The binder covered a surface of the bacterial protein NrfJ made of strands bearing aromatic and methionine side chains, an adjoining polar loop, and a tryptophan in a helical segment.

Target sequence: MMAKLVKLAAVATLALGMSSAWAQGVVHEGTVVDTMNGGGYTYVQIKEADSTFWAAGPEAEVKKGDKVAVVEQMWMNQFTSKTLNRTFDKLLFVGKIEKK

Starting minibinder, 94 residues: SSIVERVLRLASELDEEKFAISLGMMPREIYRELMSIPLSRIGEAKKILSQILSIIKNKIKDKNIVRQHFEFLKEIVEARPELVKVAEEALKQV

In silico complex, binder last:
Amino acid sequence: MMAKLVKLAAVATLALGMSSAWAQGVVHEGTVVDTMNGGGYTYVQIKEADSTFWAAGPEAEVKKGDKVAVVEQMWMNQFTSKTLNRTFDKLLFVGKIEKK
Amino acid sequence: SSIVERVLRLASELDEEKFAISLGMMPREIYRELMSIPLSRIGEAKKILSQILSIIKNKIKDKNIVRQHFEFLKEIVEARPELVKVAEEALKQV
């Protein structure tokens, strides 16, 4: 098992995947149109020019109307917060919500 | 790295929601810490791997992101042969 896994990993990883996978993600800038706190995290709905999406990150002092910036870490689907009693169809996790 | 240490403990305690949030917010830090896990804590690696695999299976629909996670997991077992059996055991649980 280990030898087969190592061979597959060496070929796939060295060729293409690891450095591009973990490069800095897309920067999103927009306006907060909704926000809530739960479990020590801040969830913000951000409006960009063409889209609106939810992001979650470490607790931050933000309110509706604030301009914010976030850097993509990972999108998840069907994420349920038990603290908020809410399921997000698509949610962007970020390392920081920066108020501008 | 005390924040990452606490996140790894959440995975060991099977707090799926808090671990999923942390994996989403700082994925590289979590994988790096897993790769560096000391032998005295190798039992925690199984729980962490099981939580990661569950998140990949149930919460990530983007195939490029899924591939990213599996490629990093493969590098971990390549660098740490003692984690191969742990990873195999974790795979059986998801």

All structures and binding effects described here were predicted by computation rather than measured. Each design was made by mutating the baseline, the best binder up to that point, and was compared with it.

## Design 1

Lys59 to Phe and Phe72 to Ile were assessed together, and the verdict was a large predicted loss. Lys59 had hydrogen-bonded to the backbone of target Asn77 and Gln78, while Phe72 had rested against target Trp22. No reliable complex emerged to show which mutation mattered.

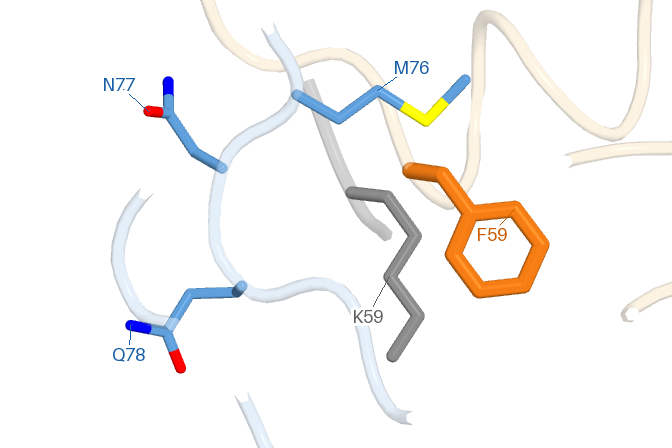
Lys59 to Phe near target Met76, Asn77 and Gln78, with the old side chain gray, the new one orange and target residues blue. These views use one predicted model apiece and draw its polar contacts as dashes; the text goes by what most predictions agree on, which may be fewer bonds.

## Design 2

Introduced into the binder, Glu17 to Tyr, Lys61 to Thr and Phe72 to Asn severely compromised predicted affinity. The original residues had met target Ser81 and Lys82, Asn77, and Trp22, respectively. Disturbing these separate patches at once may explain why the binder could not be placed confidently.

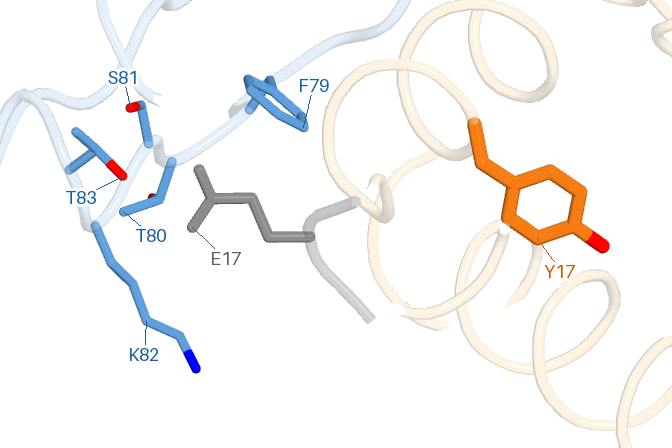
Glu17 to Tyr, overlaid on the baseline pose, near target Ser81, Lys82 and Thr83.

## Design 3

Glu17 to His, Ile65 to Val and Glu75 to Phe made predicted binding much weaker, leaving no dependable pose. Ile65 had only grazed target Met74 and Trp75, and Glu75 had no stable partner, so losing the Glu17 hydrogen bond to the target Lys82 backbone was a plausible, unproven cause.

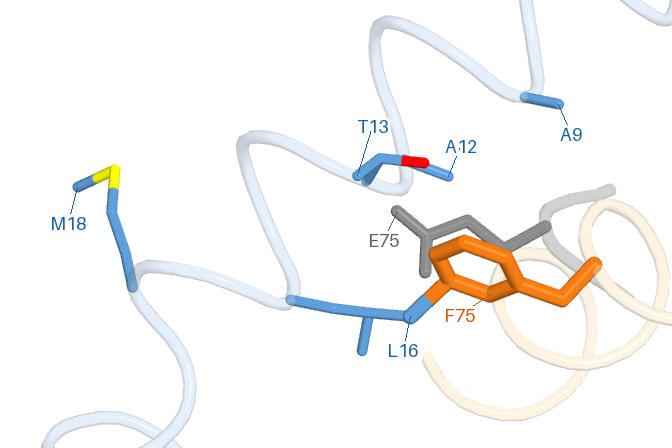
Glu75 to Phe near target Ala12, Leu16 and Met18.

## Design 4

For Gly24 to Pro, Met25 to Arg and Pro27 to Gly, the verdict was a large predicted loss. Met25 had lain against target Tyr41, Gly57, Pro58 and Phe93, and Pro27 against target Trp22 and Met74. The new pose was uncertain, but arginine may have brought charge into a nonpolar patch, and the new proline may have distorted binder helix 2.

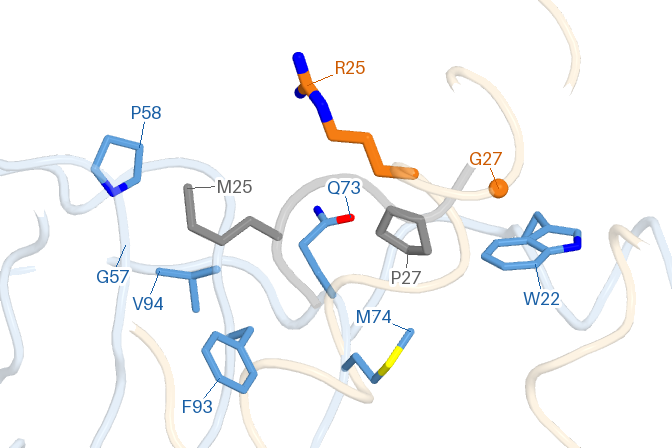
Met25 to Arg and Pro27 to Gly, overlaid on the baseline pose, near target Trp22, Pro58, Met74 and Phe93.

## Design 5

Introducing Ile21 to Leu and Met25 to Ile sharply reduced predicted affinity. Ile21 had nestled among target Tyr41, Phe79 and Phe93, beside Met25. Both mutations preserved hydrophobicity yet no credible pose remained, suggesting that this aromatic patch was sensitive to side-chain shape.

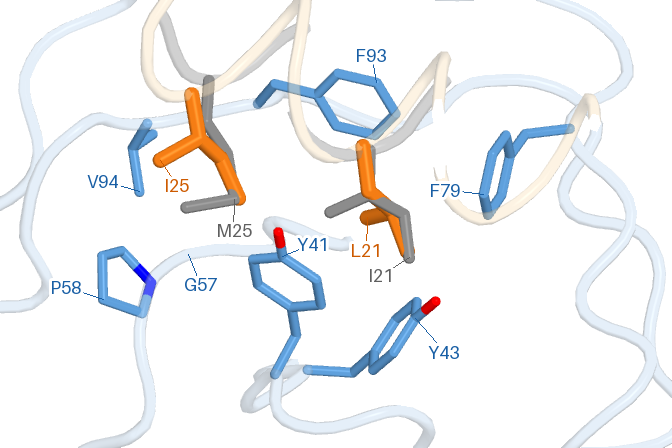
Ile21 to Leu and Met25 to Ile near target Tyr41, Phe79 and Phe93.

## Design 6

Ala20 to Ile, Gln68 to Met and Glu75 to Phe weakened modelled binding. Ile20 pressed more fully on target Met76 and Phe79, Met68 kept the contact with target Ala21, and Phe75 reached target Ala12, Ala15, Leu16 and Trp22. However, the binder shifted, losing packing at Pro27 and Ile55 and the Arg28 hydrogen bond to target Trp22, which perhaps outweighed the gains.

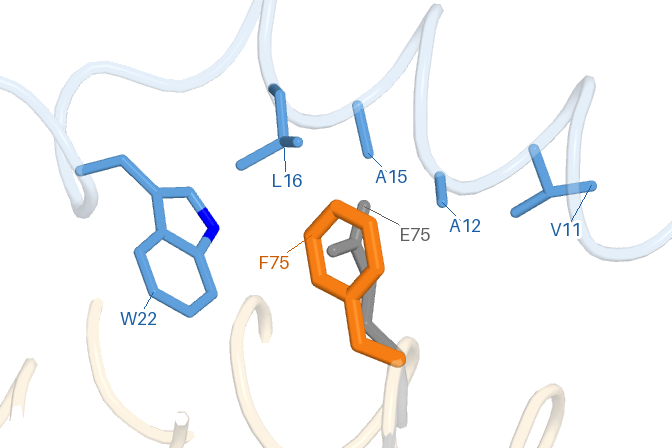
Glu75 to Phe near target Ala12, Leu16 and Trp22, with the old binder overlaid on the new pose.

## Design 7

Met25 to Gln with Lys59 to Asn returned a large predicted loss and no trustworthy pose. Glutamine probably suited the nonpolar surroundings of Met25 poorly, while asparagine may have been too short to reach the target Gln78 backbone.

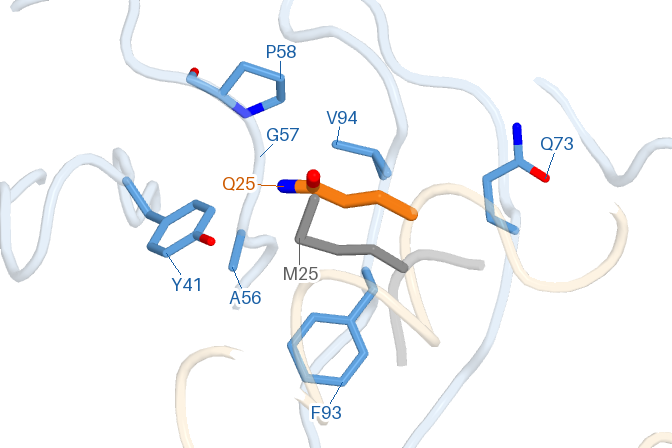
Met25 to Gln near target Tyr41, Pro58 and Phe93.

## Design 8

With Glu17 to Tyr, Ile21 to Ser and Tyr31 to Ile introduced, computed affinity fell steeply. The binder's placement became uncertain. Serine presumably could not fill the aromatic patch as Ile21 had, and the other mutations removed side chains that had touched target Ser81, Lys82 and Trp22.

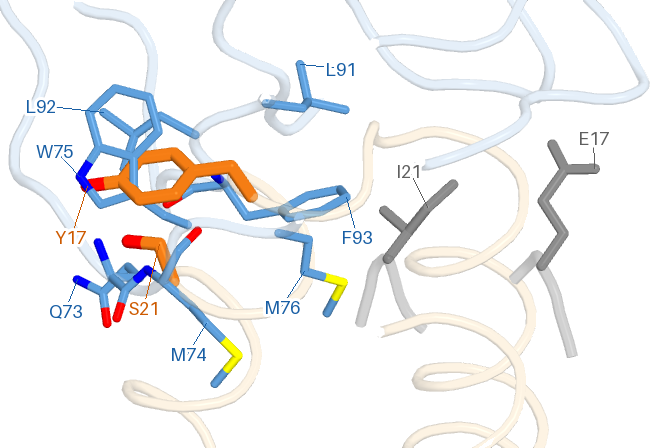
Glu17 to Tyr and Ile21 to Ser, overlaid on the baseline pose, with target Met74, Met76 and Phe93.

## Design 9

Arg28 to Leu and Leu39 to Gln made predicted binding much stronger, and both were carried forward. Arg28 had lain against target Trp22 and bonded to its backbone, whereas Leu28 merely brushed target Ser20. Binder position 39 had no lasting contact before or after. The benefit may have come from a shift in pose, which added hydrogen bonds from Glu17 to target Thr83 and from the Met25 backbone to target Gln73.

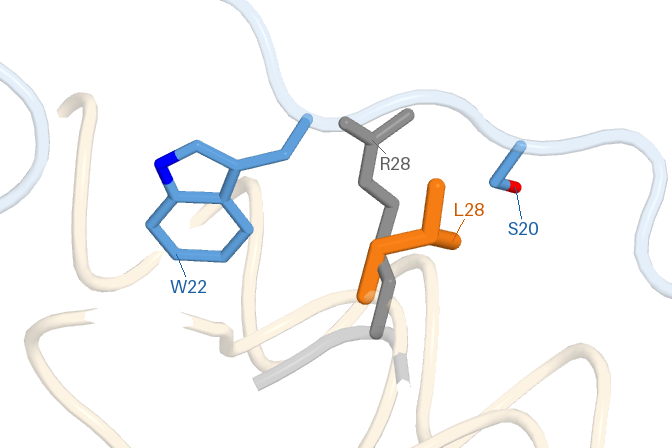
Arg28 to Leu near target Ser20 and Trp22.

## Design 10

The verdict on Leu28 to Asn and Arg41 to Lys was a predicted gain, making this design the baseline. Asn28 restored packing and a hydrogen bond to the backbone at target Trp22, and binder Leu23 gained contact with target Met74. Binder position 41 stayed out of the interface, so the short polar amide was the likelier contributor.

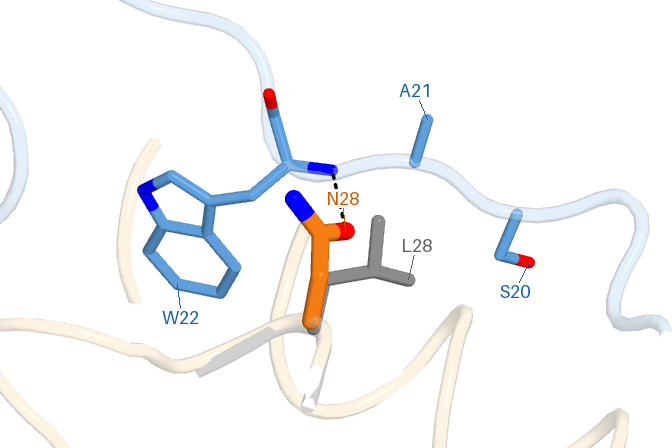
Leu28 to Asn near target Ser20, Ala21 and Trp22.

## Design 11

Introduced together, Gln68 to Lys and Glu75 to Lys lowered predicted affinity. In this baseline, Glu75 had hydrogen-bonded to target Ser19 and Ser20; Lys75, whose side chain could not accept such bonds, touched target Leu14 instead. The hydrogen bond from position 68 moved from the backbone of target Ala23 to that of Ala21. Binder Glu17 also lost bonds to target Ser81 and Thr83, possibly adding to the cost.

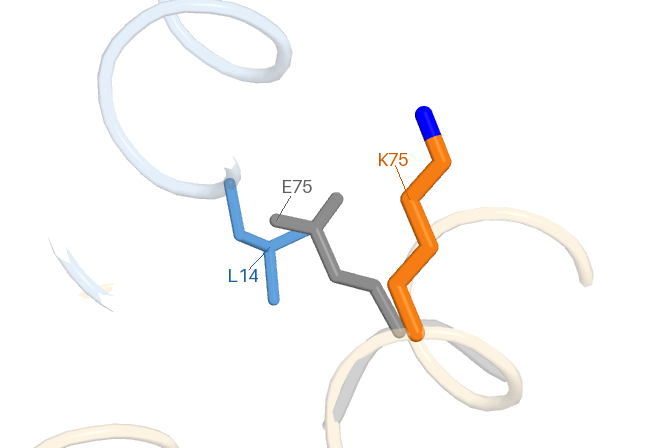
Glu75 to Lys near target Leu14, with the old binder overlaid on the new pose.

## Design 12

Gln68 to Tyr and Glu71 to Arg made computed binding far weaker. Tyr68 lay against target Met76 and Asn77 rather than Trp22 and Ala23, and Arg71 lost a marginal contact with target Ser20. The binder moved, engaging target Tyr41 through Lys18 but giving up helix 2 contacts with target Ala56, Gln73 and Met74, apparently a poor exchange here.

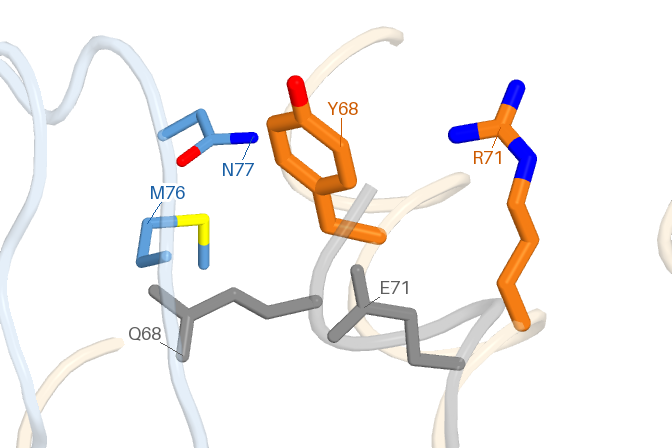
Gln68 to Tyr and Glu71 to Arg with target Met76 and Asn77, the old binder overlaid on the new pose.

## Design 13

Ala20 to Tyr, Lys59 to Asn and His69 to Phe registered a predicted loss. In a shifted pose, position 20 traded target Met76 for Phe79, and position 69 traded target Trp22 for Met76. Asn59 kept none of the lysine's contacts with target Met76, Asn77 and Gln78, which may have contributed.

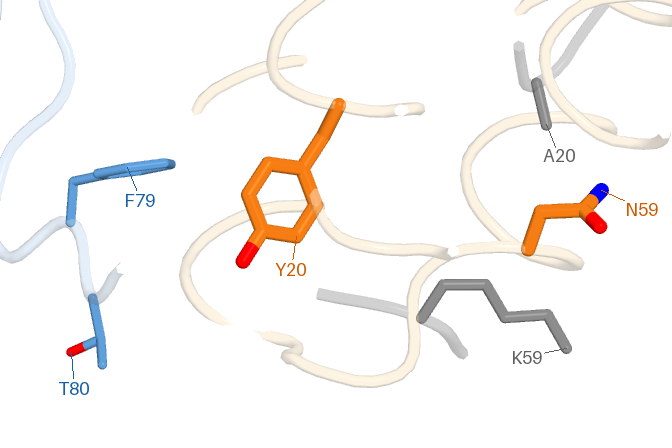
Lys59 to Asn and Ala20 to Tyr with target Phe79 and Thr80, the old binder overlaid on the new pose.

## Design 14

Placed in the binder, Ala20 to Tyr and Gly24 to Trp greatly compromised expected affinity. Position 20 lost target Met76. Trp24 covered target Met74, Met76 and Phe93, but the glycine's backbone hydrogen bond to target Gln73 disappeared. The added bulk probably displaced helix 2, since binder Glu17 and Ile21 parted from target Ser81 and Phe93, respectively.

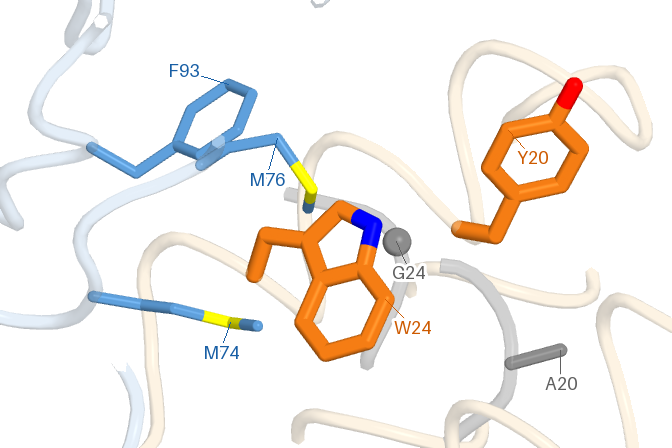
Gly24 to Trp and Ala20 to Tyr with target Met74, Met76 and Phe93, the old binder overlaid on the new pose.

## Design 15

Glu17 to Leu and Gly24 to Ala made predicted binding much weaker, with no convincing pose. Leucine could not reproduce the glutamate's hydrogen bonds to target Ser81, Lys82 and Thr83, and even alanine may have crowded the approach to target Gln73.

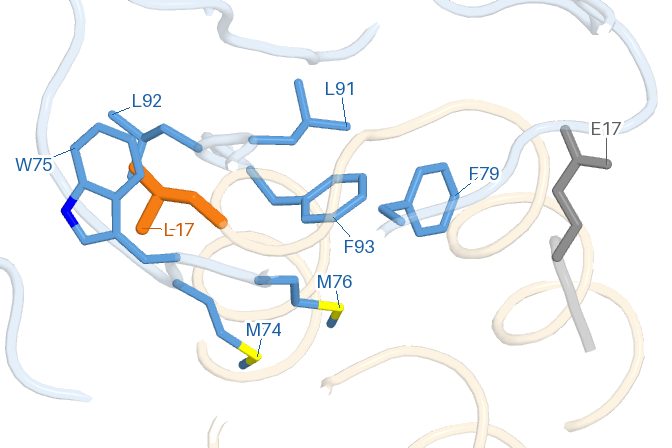
Glu17 to Leu, overlaid on the baseline pose, with target Met76, Phe79 and Phe93.

## Design 16

For Lys59 to Arg and Lys61 to Ala, the verdict was a large predicted loss. Arg59 preserved most of the lysine's contacts, but Ala61 scarcely reached target Asn77, against which Lys61 had rested. That lost packing may have mattered, as may the loss of hydrogen bonds at binder Glu17 and Gly24.

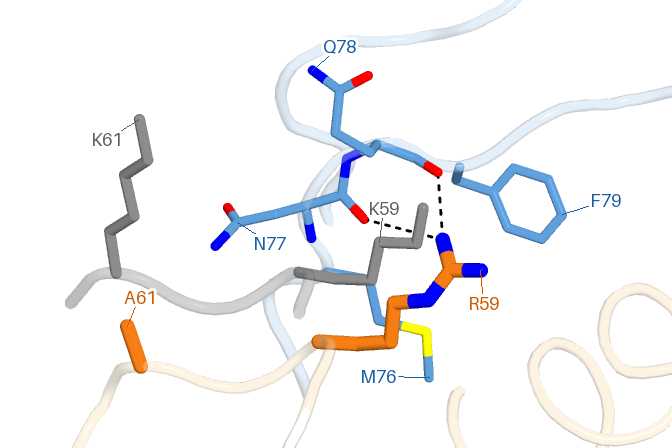
Lys59 to Arg and Lys61 to Ala near target Met76, Asn77 and Gln78.

## Design 17

Introduced into the binder, Leu23 to Phe, Pro27 to Gly and Phe72 to Met improved predicted affinity, and all were kept. Position 23 left target Met74. Gly27 replaced the proline's packing with a backbone hydrogen bond to target Gln73, as binder Gly24 and Met25 lost theirs. Flexible Met72 retained target Trp22 and added Met74, while the shifted pose brought binder Lys18 onto target Gly39 and Tyr41. Similar Lys18 contacts had appeared in poorer designs, so they alone did not explain the gain, and no mutation was tested singly.

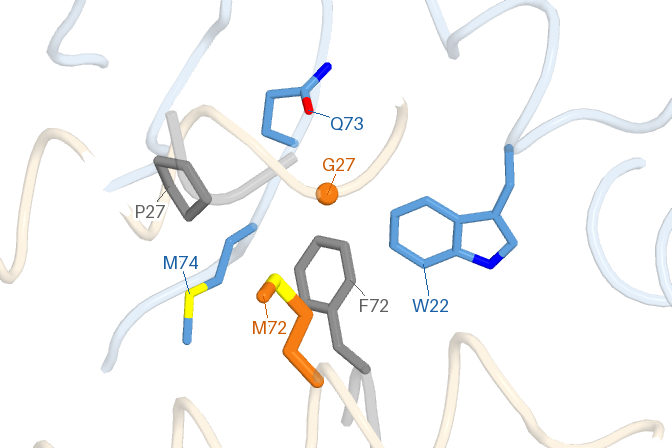
Phe72 to Met and Pro27 to Gly near target Trp22, Gln73 and Met74, with the old binder overlaid on the new pose.

## What the predictions favored

Design 17 was the best overall, with a confidently modelled interface and far stronger predicted binding than the start. It carried Leu23 to Phe, Pro27 to Gly, Arg28 to Asn, Leu39 to Gln, Arg41 to Lys and Phe72 to Met.

Final sequence: SSIVERVLRLASELDEEKFAISFGMMGNEIYRELMSIPQSKIGEAKKILSQILSIIKNKIKDKNIVRQHFEMLKEIVEARPELVKVAEEALKQV

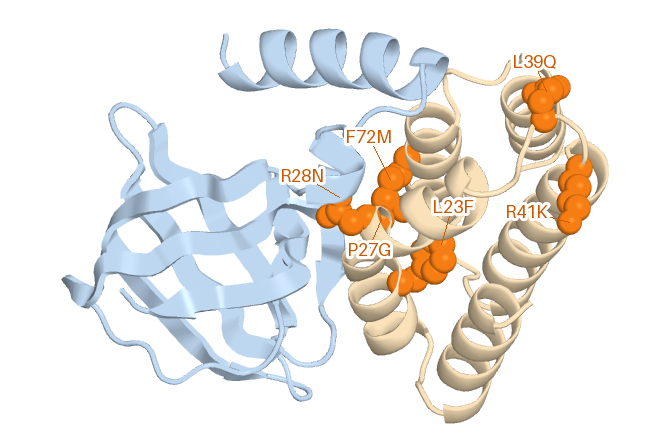
The whole final complex, with the target pale blue, the binder pale orange and side chains differing from the start as orange spheres.

On binder helix 2, the predictions favored a hydrogen-bond acceptor, Glu17, facing target Ser81, Lys82 and Thr83, and the particular nonpolar shapes of Ile21 and Met25 over the patch containing target Tyr41, Pro58, Phe79 and Phe93. Binder Lys18 and Ser22 bonded to target Tyr41, while Gly27 and the compact, polar Asn28 bonded to target Gln73. Target Trp22 was surrounded by binder Asn28, Tyr31, Met72 and Ile76. On helix 4, Ile65, Gln68 and His69 supplied a mixed nonpolar and polar face for target Met74, Met76 and Asn77.

The predictions disfavored designs that replaced binder Glu17, Ile21 or Met25, even conservatively, enlarged Ala20 or Gly24, or altered Lys59, Lys61, Gln68 or Glu75. Because every design combined mutations, these preferences remained inferences. Added hydrophobic bulk was generally unrewarded where existing hydrogen bonds were lost without replacement.